Engineer: The target is an HNH endonuclease domain-containing protein from Moraxella catarrhalis, possibly just one domain of it: MWVHNADCCKVTRANLEKQYGKMNNRYFGNNGEIYWVNPLTNKTEQINKITMINGKPHIKDPLTGKFEDAEKYKVAVDHILPKSYFTKDSRFSKLPKSVQNSIMNSLENLQPMLKSANSSKGSKTELGGKGWDTWKGRKVNADYKTYLQGIQININEQLQDAYKKHNIK

The starting nanobody, numbered sequentially along its chain, is: EVQLVESGGGLVQAGGSLGLSCSASGLRLKYFRVGWYRQAPGKQREFVARISRSGSAKYADTVKGRFTISRDNAKNTVYLQMNSLKPEDTAVYYCSSRVSLEKRYWGQGTLVTVSS

This is the structural model for those sequences.
């Protein structure tokens, strides 16, 4: 497989923001790099590091260390405090739409994730109960769960403050 | 086991200054917002100051401009610097952090007495 000479343009931060939306600057590099906090290690690393093997793009699987077809490693936008947490509470729809969006889609609440990890996390929270325990048979890192927990509590406090401000019970 | 331990309380003259510390064990404070609260005799516990994970601070109106909250994540400690103290600042000061919907930790408290 060949990379075409007509593919001359660099992927920029603006291109990433067009595709995935605005996020904290730490997640996007200047040359198309996408970073995440790895749920298994709690370390920041590049999701989309490409290695060419036999002319085809590959990504090193974060679980196995084996190189796999890059198309298997799609990136999704994760709501750290999941959308369902907001929408399942009947009070949320009573807030002004602009307030709903500013809390649920705040930069603090958004991160890139591998699609498989995002699906595994699903609607789970670290606010009580089990939380996100495993991804593909591996334990989610305990410090990563605490990292999510801190963000989720902060977003929830903003939400409760909004209910109070708008006299919603 | 999670413990929050306040220190630095004592007796101080009106107009004076005092620095409080809140150290944690069993809980990594860097992931959570931390607050200071106080309770005067015969009164309900009241909010004093709060510091976010990123270091952004919020204060009760009664202490703005006089108190400063800060954090040192490497030492797992949060501080409350109290300046221009008044007799009405006399209270037991508590640090606290909510870590889930059901769980908020409190320290045992440290007494601050401001004499006129």
């Amino acid at each position: 497989m060949w990379v075409h000479n007509a593919d001359c343009c660099k992927v920029t931060r603006a291109n990433l923001e067009k595709q995935y939306g605005k996020m904290n600057n730490r997640y996007f590099g200047n040359n198309g790099e996408i970073y995440w906090v790895n749920p298994l290690t709690n370390k920041t690393e590049q999701i989309n590091k490409i290695t060419m093997i036999n002319g085809k793009p590959h990504i090193k699987d974060p679980l196995t260390g084996k190189f796999e077809d890059a198309e298997k490693y799609k990136v999704a936008v994760d709501h750290i405090l999941p959308k369902s947490y907001f929408t399942k509470d009947s009070r949320f729809s009573k807030l002004p739409k602009s307030v709903q969006n500013s809390i649920m889609n705040s930069l603090e609440n958004l991160q890139p994730m591998l699609k498989s990890a995002n699906s595994s996390k699903g609607s789970k929270t670290e606010l009580g109960g089990k939380g996100w325990d495993t991804w593909k048979g591996r334990k989610v890192n305990a410090d990563y769960k605490t990292y999510l927990q801190g963000i989720q509590i902060n977003i929830n406090e903003q939400l409760q403050d909004a209910y109070k401000k708008h006299n919603i019970k | 086991e999670v413990q929050l331990v306040e220190s630095g309380g004592g007796l101080v003259q009106a107009g004076g200054s005092l620095g409080l510390s809140c150290s944690a064990s069993g809980l990594r404070l860097k992931y959570f917002r931390v607050g200071w609260y106080r309770q005067a005799p015969g009164k309900q516990r009241e909010f004093v100051a709060r510091i976010s994970r990123s270091g952004s601070a919020k204060y009760a109106d009664t202490v703005k401009g006089r108190f400063t909250i800060s954090r040192d994540n490497a030492k797992n400690t949060v501080y409350l610097q109290m300046n221009s103290l008044k007799p009405e600042d006399t209270a037991v000061y508590y640090c606290s952090s909510r870590v889930s919907l059901e769980k908020r930790y409190w320290g045992q408290g440290t007494l601050v007495t401001v004499s006129s």

Where does it sit?

Analyst: Mainly on a helical stretch of the target from D143 to E157, with CDR3 also reaching the target's loop residue L127. All structures and binding effects here are computed, and none is measured.

Engineer: What does R53I, in the binder's CDR2, do to binding?

Analyst: It weakens predicted binding. R53 rests against the target's G150 and I151, whereas the mutant has no reliable placement. Isoleucine may be too short to reach, or the charge may matter.

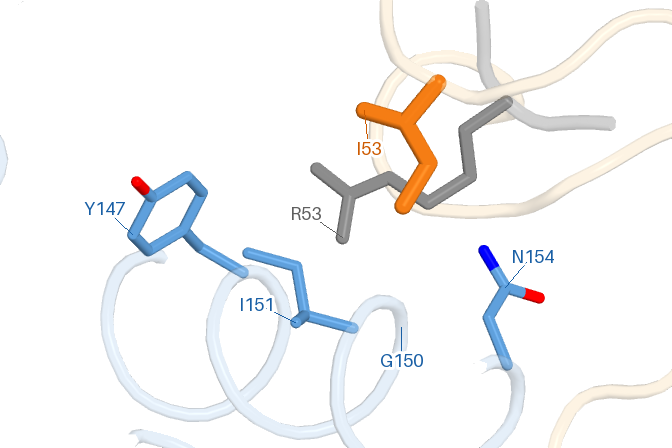
R53I near the target's G150 and I151, with the old side chain gray, the new one orange and target residues blue. Throughout, dashed lines are the polar contacts of just the one model drawn; some don't hold up in repeat predictions, and the text doesn't count them.

Engineer: Would you expect Y31I, in CDR1, to loosen the binder's hold?

Analyst: Yes, the modelled hold loosens sharply. Y31 lies against the target's T146 and Y147, and with isoleucine the docking becomes uncertain. A small branched side chain probably cannot replace that broad ring.

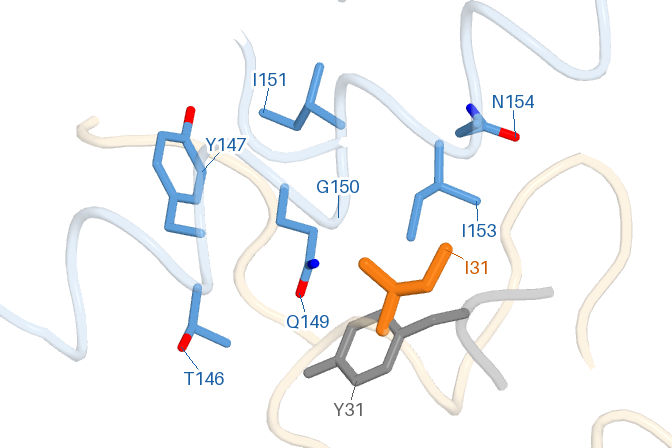
Y31I near the target's T146 and Y147.

Engineer: Can R28T in CDR1, with S56T in CDR2, be regarded as beneficial?

Analyst: No, the pair is predicted to be very detrimental. R28 forms a salt bridge with the target's D143, while S56 has no lasting contact. The mutant finds no dependable pose. Losing the charge is a plausible cause, but the edits are not separated.

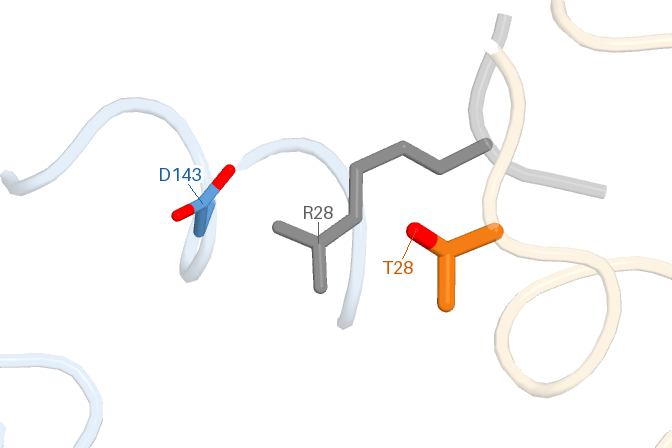
R28T beside the target's D143.

Engineer: What is your best estimate for L101F, in CDR3?

Analyst: Binding weakens greatly, by this estimate. L101 nestles against the target's L127, and their backbones share a hydrogen bond. Phenylalanine leaves the complex poorly defined, perhaps because its ring is too bulky here.

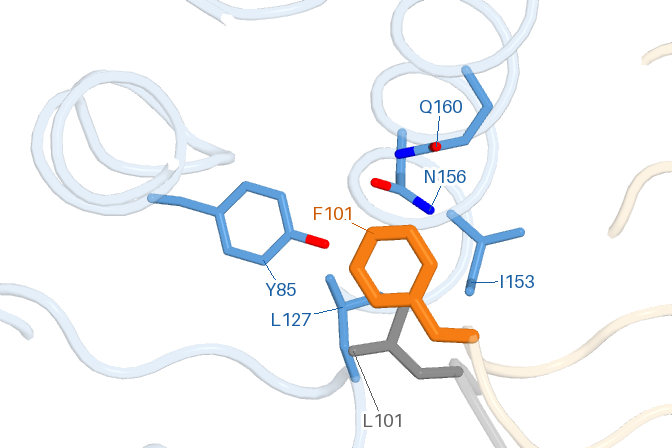
L101F, overlaid on the lead's pose, near the target's Y85, L127 and N156.

Engineer: What happens when L101F comes with F32H, in CDR1?

Analyst: Predicted binding again falls steeply. F32 covers the target's T146, Q149 and G150, and no clear pose survives the two edits. Histidine is more polar, but L101F is so damaging alone that F32H cannot be judged.

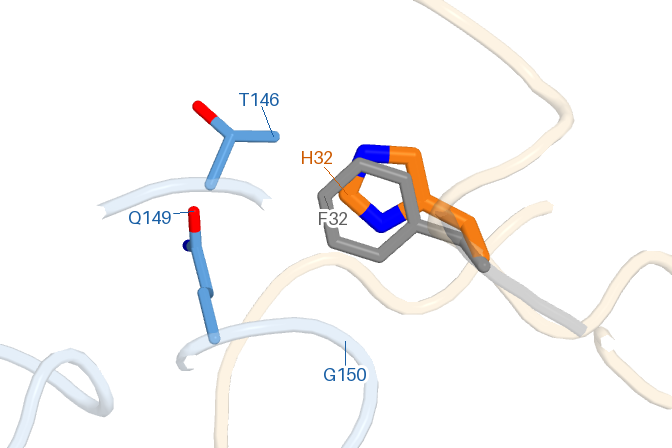
F32H, overlaid on the lead's pose, near the target's T146, Q149 and G150.

Engineer: Would you expect R33K, in CDR1, to loosen the hold?

Analyst: No, it tightens the predicted hold, and this mutant becomes the current lead. Lysine keeps arginine's hydrogen bond to the target's N154 and adds a salt bridge to E157, suggesting that the shorter side chain places its charge better. The binder's F32 also gains contact with I153, although S100's packing and L101's backbone bond with L127 are lost.

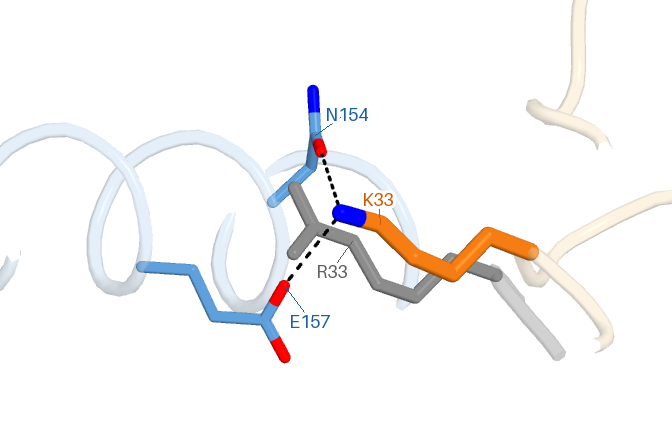
R33K beside the target's N154 and E157.

Engineer: Is it beneficial to combine Y31H, R53V and, in CDR3, R98K?

Analyst: No, the computed effect is severely detrimental. In the current lead, Y31 hydrogen-bonds to the target's N42, R53 forms a salt bridge with E108, and R98 forms one with E157 while touching I153. The mutant has no trustworthy placement. All these side chains shorten, so lost reach is plausible, but no single edit can be blamed.

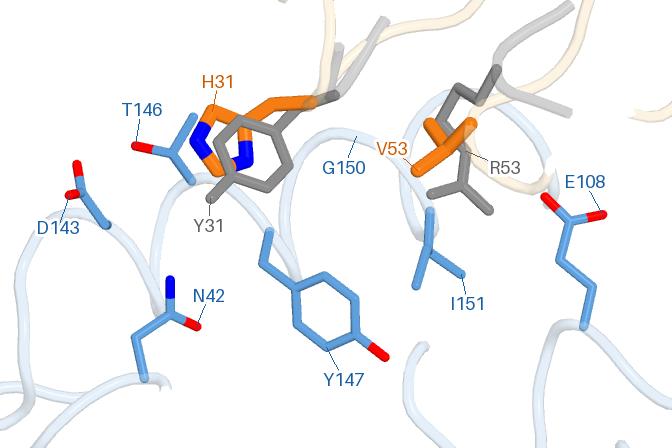
Y31H and R53V near the target's N42, E108, Y147 and I151.

Engineer: Do you estimate that R28L with Y31F strengthens, weakens or preserves binding?

Analyst: It weakens it greatly, by this estimate. Leucine cannot make R28's salt bridge to the target's D143, and phenylalanine lacks Y31's hydroxyl for bonding to N42. Either loss could explain why the mutant does not settle on the site.

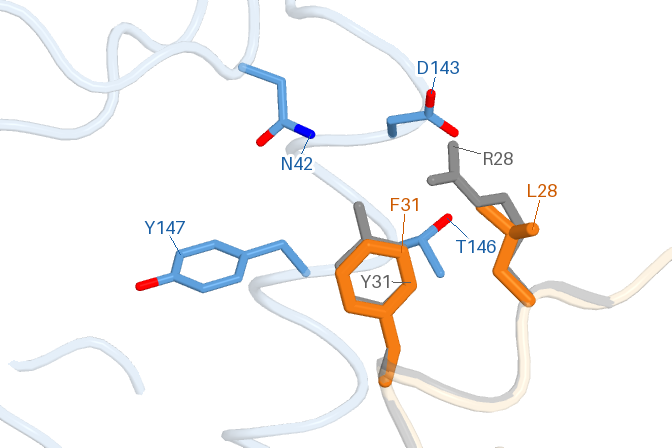
Y31F and R28L, overlaid on the lead's pose, near the target's N42, D143 and Y147.

Engineer: What does L101W do to binding?

Analyst: It weakens predicted binding drastically. Leucine's contact with the target's L127 gives way to an uncertain pose. Together with the phenylalanine result, this suggests little room for an aromatic ring.

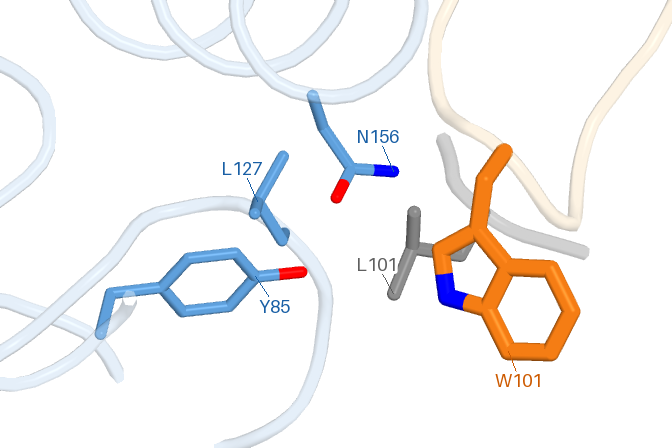
L101W, overlaid on the lead's pose, near the target's Y85, L127 and N156.

Engineer: Would you expect S100V, in CDR3, to loosen the hold?

Analyst: Yes, the modelled hold is much looser. Serine only grazes the target's L127, Q149 and I153, and valine still brushes the latter two. So small a contact change does not explain the drop, though branching might strain the loop.

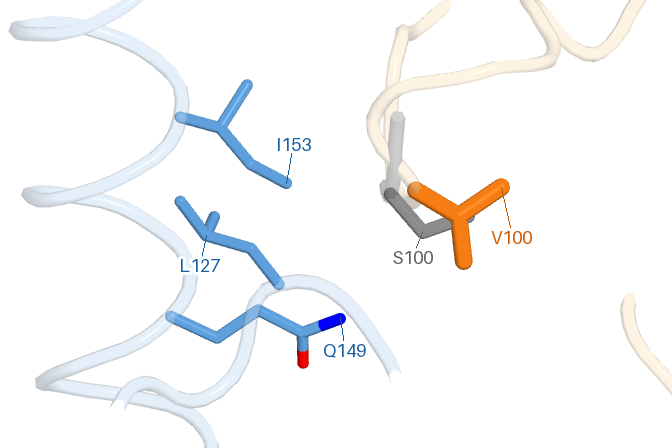
S100V near the target's L127, Q149 and I153.

Engineer: Can R28G be regarded as beneficial?

Analyst: No, it is highly detrimental in the prediction. Glycine removes the salt bridge to the target's D143, and no convincing pose remains. The lost charge probably matters, although a more flexible CDR1 could contribute.

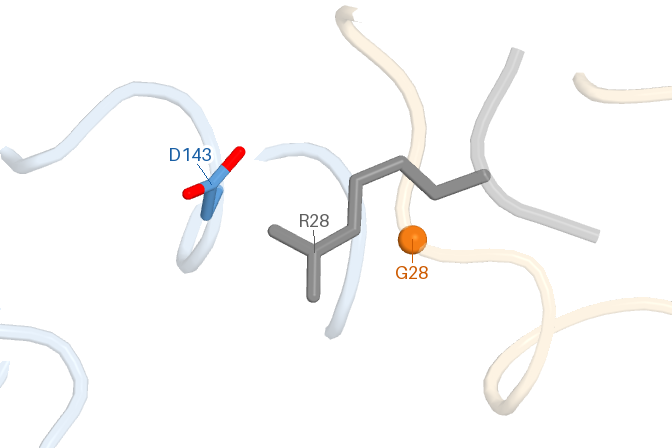
R28G beside the target's D143.

Engineer: What is your estimate for R50N, in CDR2, together with L101I?

Analyst: Binding strengthens, by this estimate, and both edits join R33K in the current lead. Position 50 has no stable target contact before or after. Isoleucine stays against the target's L127 and restores the backbone hydrogen bond, consistent with a preference for compact aliphatic side chains. S100 regains L127, and Y31 bonds to D143 instead of N42, while F32 loses I153 and K33 loses N154. Neither edit can take sole credit.

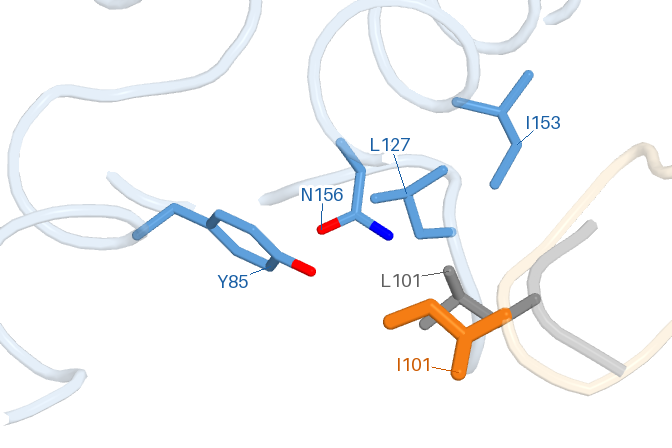
L101I near the target's Y85, L127, I153 and N156.

Engineer: What do R28T, S54T in CDR2 and V99Q in CDR3 do together?

Analyst: They strengthen predicted binding, and all three enter the current lead. T28 gives up the salt bridge to the target's D143 and merely skims T146, but the binder's K30 now pairs with D143. That handover may explain why losing R28 is tolerated here. Position 54 still has no steady contact, and Q99 keeps valine's backbone hydrogen bond to Q149. F32 regains I153 and R98 bridges to E157, while S100's packing and I101's backbone bond with L127 disappear. Which edit drives the gain is unresolved.

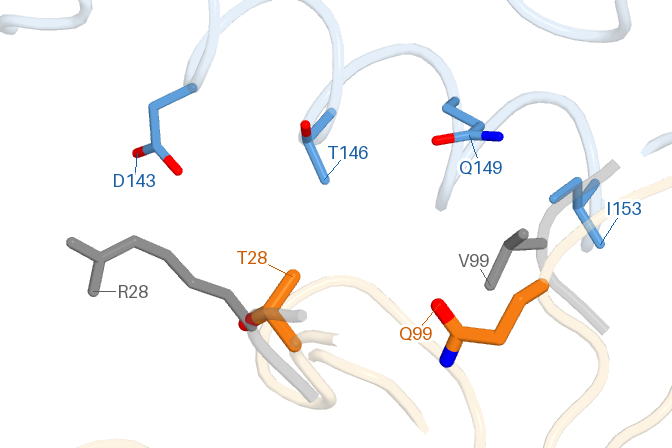
V99Q and R28T near the target's D143, T146, Q149 and I153.

Engineer: Would you expect T28S, K30R and Y31I, all in CDR1, to loosen the hold?

Analyst: Yes, the predicted hold loosens dramatically. T28 makes little contact, but K30 pairs with the target's D143, and Y31 bonds to N42 and D143 while lying against T146 and Y147. The mutant cannot be placed reliably. Y31I is the likeliest cause, given its effect alone on the starting design, though the others may contribute.

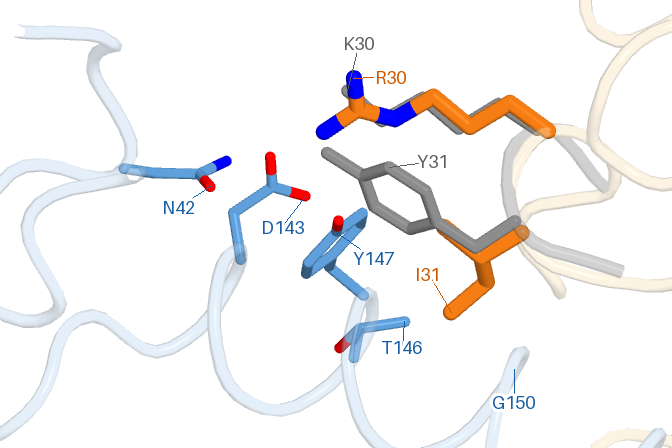
Y31I and K30R, overlaid on the lead's pose, near the target's N42, D143 and Y147.

Engineer: Can F32P with R98H be regarded as beneficial?

Analyst: No, the pair is predicted to be strongly detrimental. F32 spans the target's T146, Q149, G150 and I153, and R98 touches I153 and bridges to E157. The mutant has no well-defined pose. Proline removes the aromatic ring and constrains the backbone, while histidine is shorter than arginine and mostly neutral, so either could be responsible.

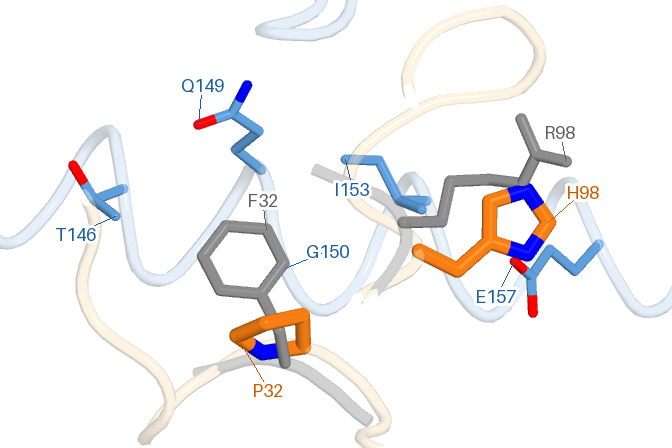
F32P and R98H, overlaid on the lead's pose, near the target's T146, G150, I153 and E157.

Engineer: Which design is best overall?

Analyst: The one carrying R28T, R33K, R50N, S54T, V99Q and L101I. It is predicted to bind far better than the start, with a confidently modelled interface: EVQLVESGGGLVQAGGSLGLSCSASGLTLKYFKVGWYRQAPGKQREFVANISRTGSAKYADTVKGRFTISRDNAKNTVYLQMNSLKPEDTAVYYCSSRQSIEKRYWGQGTLVTVSS

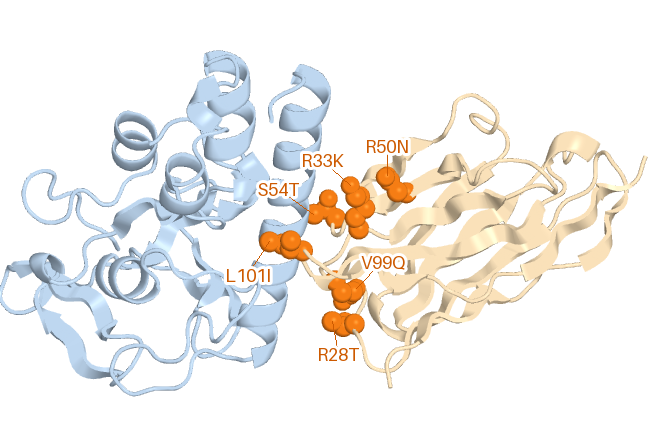
The final complex, with the target pale blue, the binder pale orange and the changed side chains as orange spheres.

Engineer: So what does this target want from a binder?

Analyst: The predictions favor aromatic side chains against the helix, surrounded by positive charges. The binder's Y31 and F32 cover the target's surface from T146 to I153, with Y31 also hydrogen-bonding to N42 and D143. K30 pairs with the target's D143, R53 with E108, and K33, R98 and R104 with E157. In CDR3, position 99 holds Q149 through its backbone, serine is preferred to valine at 100, and leucine or isoleucine suits 101, against L127.

They argue against aromatic rings at 101, short hydrophobic replacements for Y31 or R53, and leaving the target's D143 without a positive partner. The case for keeping F32 and R98 is less direct, since both change only alongside other edits.